# Fitting an antibody to a PRC-barrel surface

This site asks a binder to cover nonpolar side chains while finding partners for the charges and backbone groups among them, since burying a polar group without a partner is costly. The target is a PRC-barrel domain-containing protein from Bradyrhizobium, and the binder is an antibody Fv. All structures and binding effects here are predicted by computation, not measured in a laboratory.

Target sequence: MASLRRAHQPEAALQLVKHRATVILREHVQVEAELVGRAAVLTDGTAGTVESVALDESHGLRISIKGHIGKWPISTIRMLQP

Starting design: VH: QVQLQESGAEVMKPGASVKISCKATGYIFRYLMIEWVKQRPGHGLEWIGEIILQVGYTYYNEKFKGKATFTADTSSNTAYMQLSSLTSEDSAVYYCARRDQGSSYWGQGTTLTVSS VL: DIELTQSPATLSVTPGDSVSLSCRASQSVENFLHWYQQKSHESPRLLIKYASTLLSGIPSRFSGSGSGTDFTLSINSVETEDFGMYFCQQLYDAPLTFGGGTKLEIK

Computed backbone of the complex, before any changes:
């Protein structure tokens, strides 16, 4: 996390926030591009096409698998195919 | 009913290599995912790693890198684990297990005895 | 690596007693925790998946609870066939580690 202690000027602080928001959006879009539409196998052997990537308020970043009920943490992905 | 059949017990000398097989029978929708587990008396169960036969995907617990090597014959739904440079620490029962949509099916275990 | 600590190491009981076995994770594994039973000279058998879902064919005296880091396997009115080893395994992140086990034995 970048320090916000540089001068504490209102305009400089706003530009830092705008920059951070742009970075966050870019990273989310990148994660979606890397996962959605690909075949995945999870730690429990569940397999299917990644349908969505979302931020779960209670559990963090999740994926869903087409045809399966549930949201899985990214850490449970064992394999992805193009 | 899904079944896993492992190869028979082995008695080996230190320094040798051994290859244990695990044949799956039953319905396989798309991927056959096999994990390998070591059990020594007093040491519980140790996860060695996993293989997905159809795509050649392997993942090894760092503890077993250089010791265990996974291969497979997808046409016969058979996974293999080779253990190299055997020592007495490798004496154990080795299980294969299939993970399939939350269920877990285990082979009967292969007992390996390494004696000098 | 995520460590799983099972307690007690050994639990000596009389058939008919109700017992609870503990599994504690070094970090949250959410509900990605399975319980296995291993009887003498047998392969492990999956009893409970995802902390609390009982597998088909497993007696209803078995139940699981917990999430995050603290998990419990409960056996209501232990039967003689229940003696053996019980292991937890986390499926949250590789390596997919096991707990050290709890031996359930006759008193």
């Amino acid at each position: 996390m970048a320090s916000l202690r540089r001068a504490h000027q209102p305009e400089a602080a706003l530009q830092l926030v705008k920059h951070r928001a742009t970075v966050i959006l870019r990273e989310h879009v990148q994660v979606e591009a890397e996962l959605v539409g690909r075949a995945a196998v999870l730690t429990d052997g569940t397999a299917g096409t990644v349908e969505s990537v979302a931020l779960d308020e209670s559990h963090g970043l999740r994926i869903s698998i087409k045809g399966h009920i549930g949201k899985w943490p990214i850490s449970t992905i064992r394999m992805l195919q193009p | 009913q899904v079944q896993l059949q492992e190869s028979g017990a082995e008695v080996m000398k230190p320094g040798a290599s051994v290859k244990i097989s695990c044949k799956a029978t039953g319905y396989i929708f798309r991927y056959l995912m096999i994990e390998w587990v070591k059990q020594r008396p007093g040491h519980g169960l140790e996860w060695i790693g996993e293989i997905i036969l159809q795509v050649g995907y392997t993942y090894y617990n760092e503890k077993f890198k250089g010791k265990a090597t996974f291969t497979a014959d997808t046409s016969s739904n058979t996974a293999y684990m080779q253990l190299s440079s055997l020592t007495s620490e490798d004496s154990a029962v080795y299980y294969c297990a299939r993970r399939d949509q939350g269920s877990s099916y285990w082979g009967q275990g292969t007992t390996l005895t390494v004696s000098s | 690596d995520i460590e799983l600590t099972q307690s007690p190491a050994t639990l000596s009981v009389t058939p008919g007693d109700s017992v609870s076995l503990s599994c504690r994770a070094s970090q949250s594994v959410e509900n990605f925790l399975h319980w296995y039973q291993q009887k003498s000279h047998e392969s492990p058998r999956l009893l409970i998946k995802y902390a609390s879902t009982l597998l088909s064919g497993i007696p209803s005296r078995f139940s699981g609870s917990g999430s995050g880091t603290d998990f419990t396997l409960s056996i209501n009115s232990v039967e003689t066939e229940d003696f053996g080893m019980y292991f937890c395994q986390q499926l949250y992140d590789a390596p997919l580690t096991f707990g050290g086990g709890t031996k359930l034995e006759i008193k």

Numbering runs sequentially along each chain, without an antibody numbering scheme. Binder residues are marked VH or VL; all others belong to the target. Each mutant is built on and compared with the reference, the best design so far.

## CDR-H3 beside target D44

Problem. VH D100 grazes target D44 and G45. Relative to the starting design, would VH D100I be expected to raise or lower binding?

Solution. Raise it, most likely, and this mutant becomes the reference. Isoleucine only brushes D44, while VH Q101 gains a hydrogen bond to H68 and some packing elsewhere is lost. Removing a carboxylate beside D44 plausibly relieves repulsion.

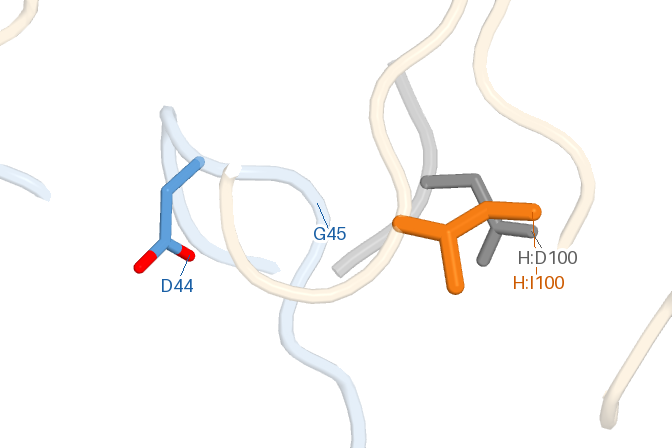
VH D100I beside target D44 and G45, with the old side chain gray, the new one orange and target residues blue. These views use one predicted model apiece and draw its polar contacts as dashes; the text follows the consensus of the predictions, so the two can differ.

## The rim from target R78 to R62

Problem. VH M33 rests against V41 and R78, VL N31 has no steady contact, and VL Y92 touches P73 and hydrogen-bonds to S75 through its backbone. What is the expected outcome of VH M33L + VL N31D + VL Y92F?

Solution. Probably greatly diminished binding. No reliable bound arrangement emerges, so contacts cannot assign the blame.

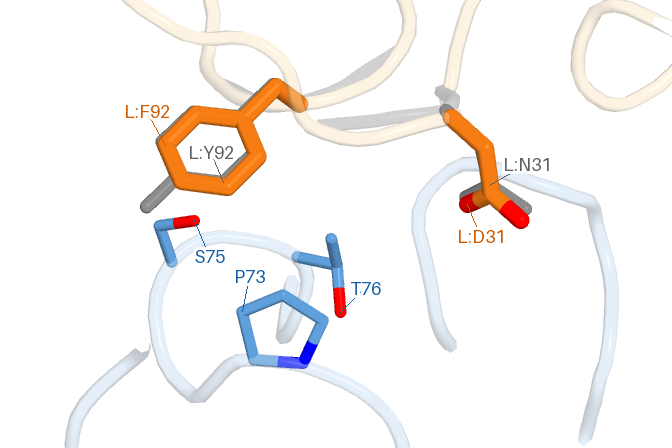
VL Y92F and VL N31D, with target P73, S75 and T76.

Problem. Is VH M33L alone, replacing the methionine against V41 and R78, predicted to strengthen or weaken binding?

Solution. It is predicted to weaken it greatly, and the complex again cannot be placed with confidence. This substitution suffices for a large loss in this background, perhaps because branched leucine adapts to these surroundings less readily than flexible methionine.

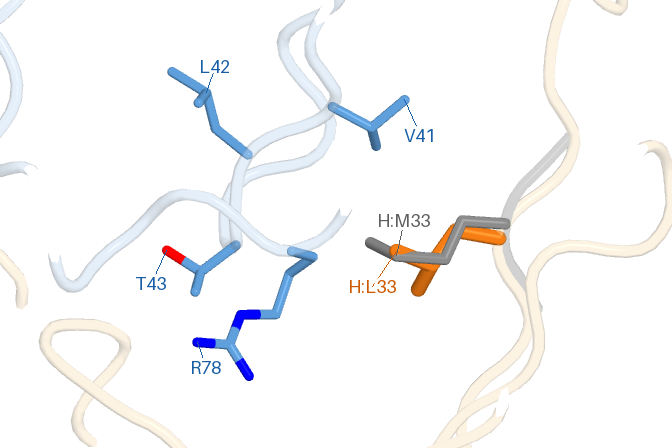
VH M33L, with target V41, L42, T43 and R78.

Problem. VH Q101 shares a backbone hydrogen bond with D44 and also bonds to H68. VL Y50 touches and hydrogen-bonds to D44, and VL A94 grazes R78. Is predicted binding preserved in VH Q101D + VL Y50K + VL A94G?

Solution. Preserved and improved, so all three substitutions enter the reference. VH D101 lightly touches D44 through A47 and H68, and VL K50 brushes D44 and W72. The VL G94 backbone now hydrogen-bonds to R78, which gains packing from VH Y59 but loses its hydrogen bonds with VH Y57. Glycine may let the loop approach R78, and lysine may suit acidic D44, but neither effect is isolated.

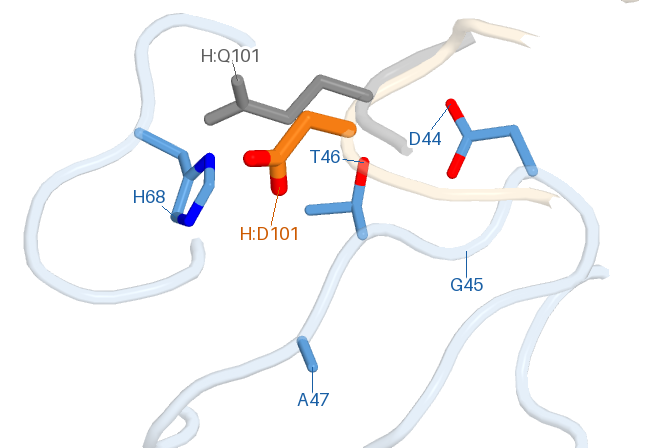
VH Q101D, with target D44 through A47 and H68.

Problem. VH E50 forms a salt bridge with R78, VL Y92 lies against P73 and S75, and VL D93 contacts S75. Would VH E50D + VL Y92N + VL D93E be expected to raise or lower binding?

Solution. Most likely lower it, and sharply. VH D50 keeps the salt bridge and VL N92 keeps the backbone bond to S75, but the ring's packing disappears and VL E93 only skims S75. Contacts around R78 rearrange, and its bond with VL G94 is lost. Either the missing ring or the shorter acid could contribute.

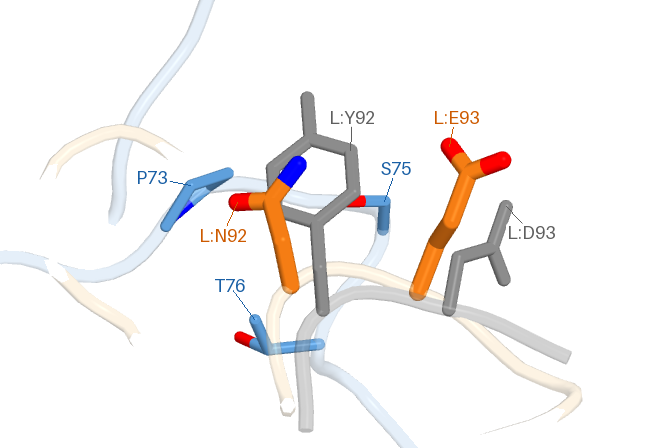
VL Y92N and VL D93E, with target P73, S75 and T76.

Problem. VH M33 still contacts V41 and R78, VL N31 lacks a steady partner, and VL F32 covers W72, P73 and T76. What is the expected outcome of VH M33L + VL N31D + VL F32M?

Solution. Probably improved binding, and this mutant becomes the reference. VL D31 forms a salt bridge with R62, VL M32 covers the same patch as phenylalanine, and VH L33 only brushes V41 and its neighbours. VL K50 hydrogen-bonds to the K71 backbone, though it also nears the like charge of R62.

The salt bridge is a tempting explanation, yet VH M33L + VL N31D fares badly in the earlier mutant containing VL Y92F. The difference may lie in flexible VL M32 or in the substitutions adopted in between.

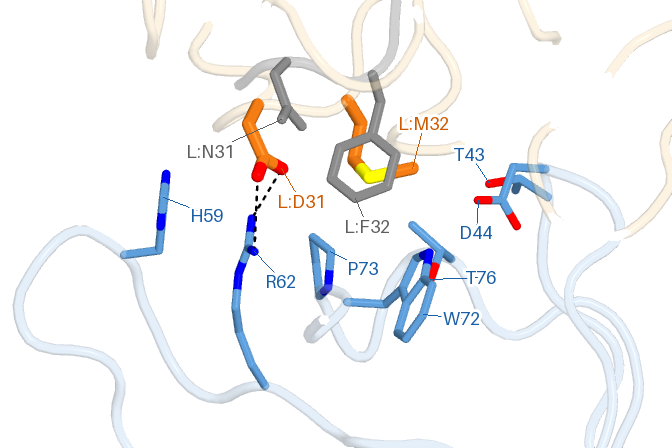
VL F32M and VL N31D, with target residues including R62, W72, P73 and T76.

## The VH loops

Problem. VH L32 makes no lasting target contact. Is VH L32Y predicted to strengthen or weaken binding?

Solution. It is predicted to weaken it. Tyrosine has no steady partner either, so contacts do not explain the loss; its bulk might disturb CDR-H1.

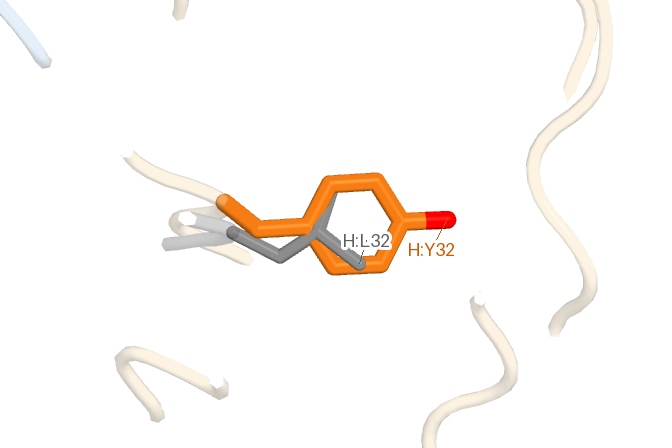
VH L32Y, with no target residue near enough to draw.

Problem. VH Y59 lies against R78. Is predicted binding preserved in VH Y59E?

Solution. No, it is reduced. VH E59 and VL D93 both form salt bridges with R78, but VH E50 loses its own, VL G94 loses its hydrogen bond, and VH I52 leaves M79. The added charge seems to displace a better arrangement around the arginine.

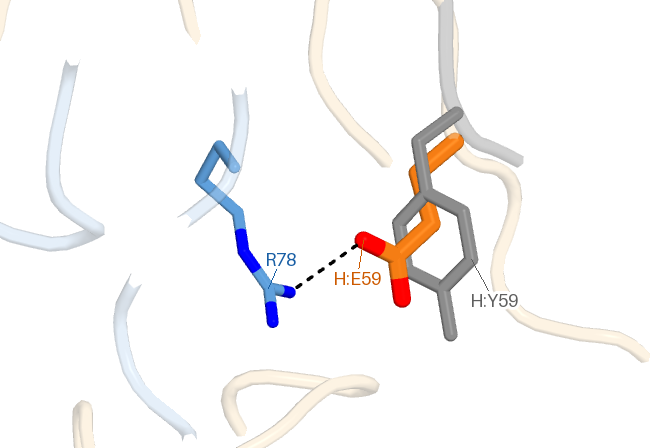
VH Y59E beside target R78.

Problem. VH I100 lightly touches D44 and G45. Would VH I100H be expected to raise or lower binding?

Solution. Neither; binding likely stays about level, and isoleucine remains. Histidine makes the same glancing contacts, suggesting that the earlier gain comes from removing aspartate more than from adding a nonpolar group.

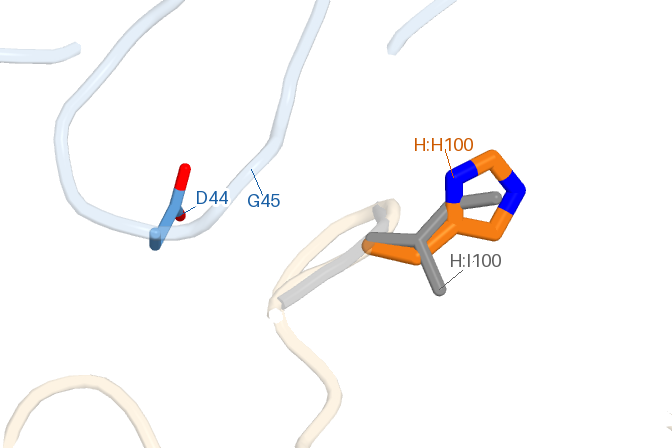
VH I100H, with target D44 and G45.

## Around target T43 and the flanking loops

Problem. VH F29 and VH Q54 have no steady target contacts, while VL Y92 rests on P73 and S75. What is the expected outcome of VH F29S + VH Q54R + VL Y92F?

Solution. Probably unchanged binding, so the reference stands. Neither new VH residue engages the target. VL F92 retains the packing and the backbone bond to S75, so the tyrosine hydroxyl appears dispensable.

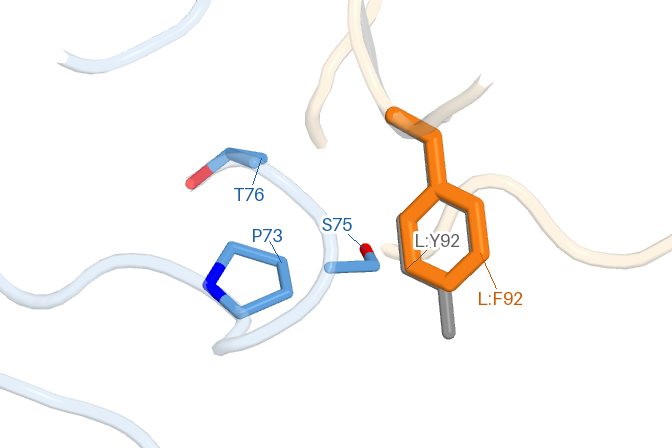
VL Y92F, with target P73, S75 and T76.

Problem. VH R99 lies along T43 and D44 and hydrogen-bonds to the T43 backbone. Is VH R99H predicted to strengthen or weaken binding?

Solution. It is predicted to weaken it greatly. Histidine still touches D44 but loses T43. The backbone bond from VH D101 to G45 also goes, as does VL L96's packing against R78. Arginine's reach and hydrogen-bond donors probably help seat the surrounding loops.

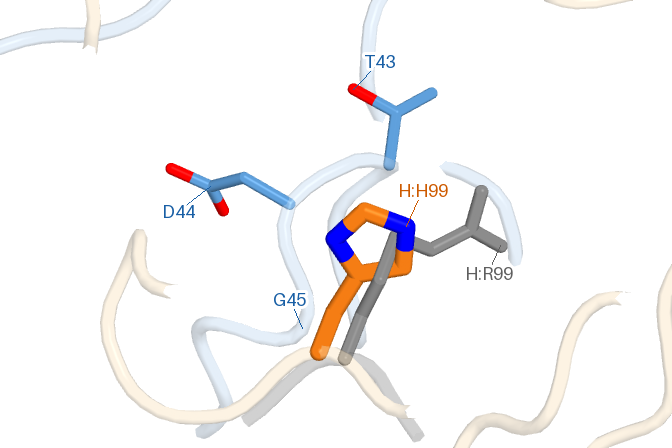
VH R99H, with target T43, D44 and G45.

Problem. VH Y31 covers V41 and A47. Is predicted binding preserved in VH Y31F?

Solution. Yes, essentially preserved, and the reference keeps tyrosine. Phenylalanine covers the same nonpolar residues, suggesting that the ring does the work.

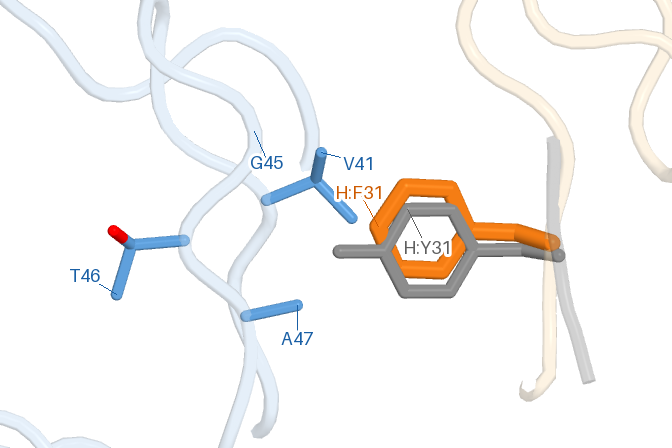
VH Y31F, with target V41, G45, T46 and A47.

Problem. VH L32 and VH Q54 lack steady target partners, and VL Y92 contacts P73 and S75. Would VH L32Y + VH Q54R + VL Y92F be expected to raise or lower binding?

Solution. Lower it, most likely. The contacts are unchanged and offer no explanation. VH L32Y is the likeliest cause, given its predicted cost alone.

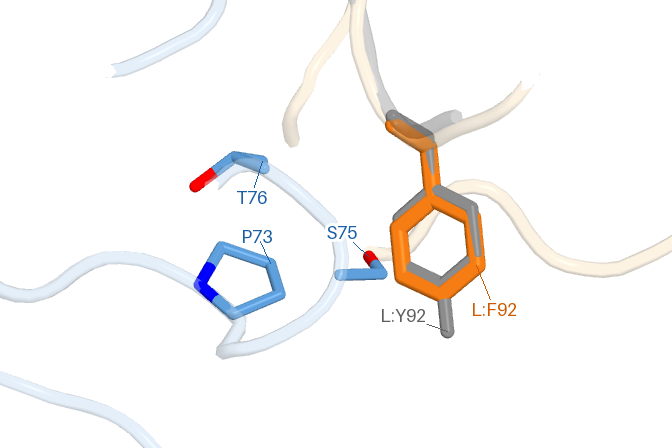
VL Y92F beside target P73, S75 and T76.

Problem. VH Q54 has no regular contact with the target. Is VH Q54R alone predicted to strengthen or weaken binding?

Solution. Neither; predicted binding stays about the same, and glutamine remains. Arginine finds no steady partner, which probably explains why its charge matters little.

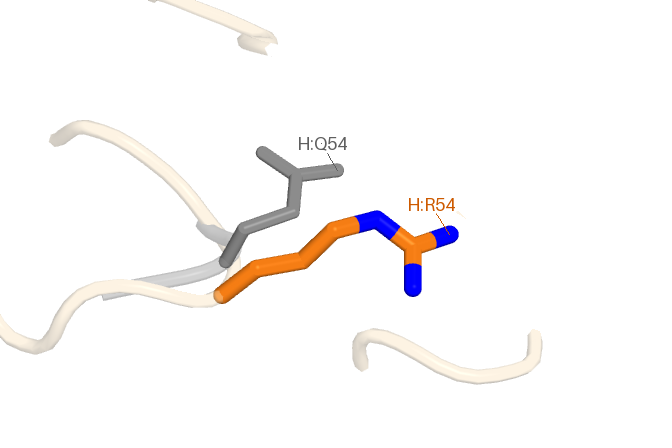
VH Q54R, with no target residue near enough to draw.

Problem. VL D31 forms a salt bridge with R62. Is VL D31E predicted to strengthen or weaken binding?

Solution. Neither; predicted binding holds about level, and aspartate stays. Glutamate keeps the bridge, while VL K50 no longer sits close to R62. Charge seems to matter more than length here.

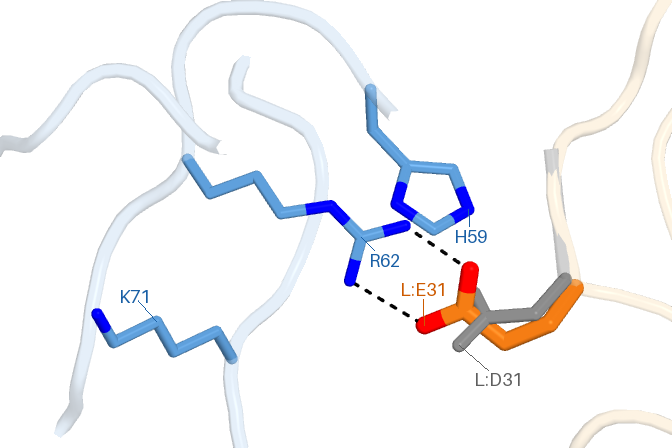
VL D31E, with target H59, R62 and K71.

## The whole interface

The best design carries VH M33L + D100I + Q101D and VL N31D + F32M + Y50K + A94G. It is predicted to bind far better than the start, with a confidently modelled interface.

Final design: VH: QVQLQESGAEVMKPGASVKISCKATGYIFRYLLIEWVKQRPGHGLEWIGEIILQVGYTYYNEKFKGKATFTADTSSNTAYMQLSSLTSEDSAVYYCARRIDGSSYWGQGTTLTVSS VL: DIELTQSPATLSVTPGDSVSLSCRASQSVEDMLHWYQQKSHESPRLLIKKASTLLSGIPSRFSGSGSGTDFTLSINSVETEDFGMYFCQQLYDGPLTFGGGTKLEIK

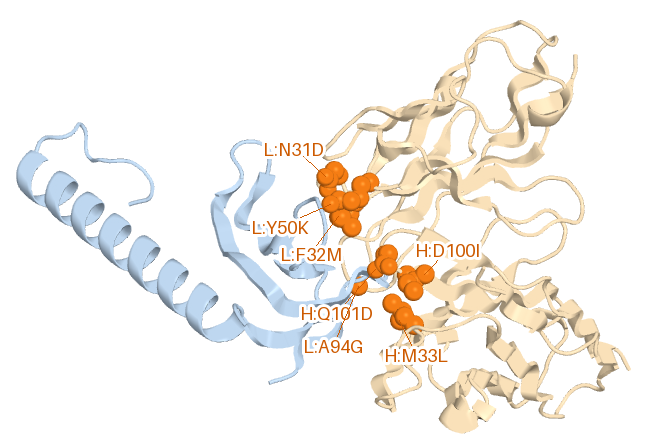
The final complex, with the target pale blue, the binder pale orange and side chains that differ from the start as orange spheres.

Along target T43 to G45, the predictions favor arginine at VH 99 and a nonacidic residue at VH 100, alongside backbone hydrogen bonds from VH D101, VH G102 and VL L91. Around R78 they favor a salt bridge from VH E50, packing from VH Y57 and VH Y59, and the backbone of VL G94. Target R62 pairs with VL E30 and either acid at VL 31.

The favored nonpolar cover comes from aromatic rings at VH 31 and VL 92, with or without a hydroxyl, from VH I52 and VH V55 on M79, and from VL M32 on W72 and P73.

The predictions argue against histidine at VH 99, glutamate at VH 59, tyrosine at VH 32, and the combination VH E50D + VL Y92N + VL D93E. Leucine at VH 33 is supported only in the company of the other retained substitutions.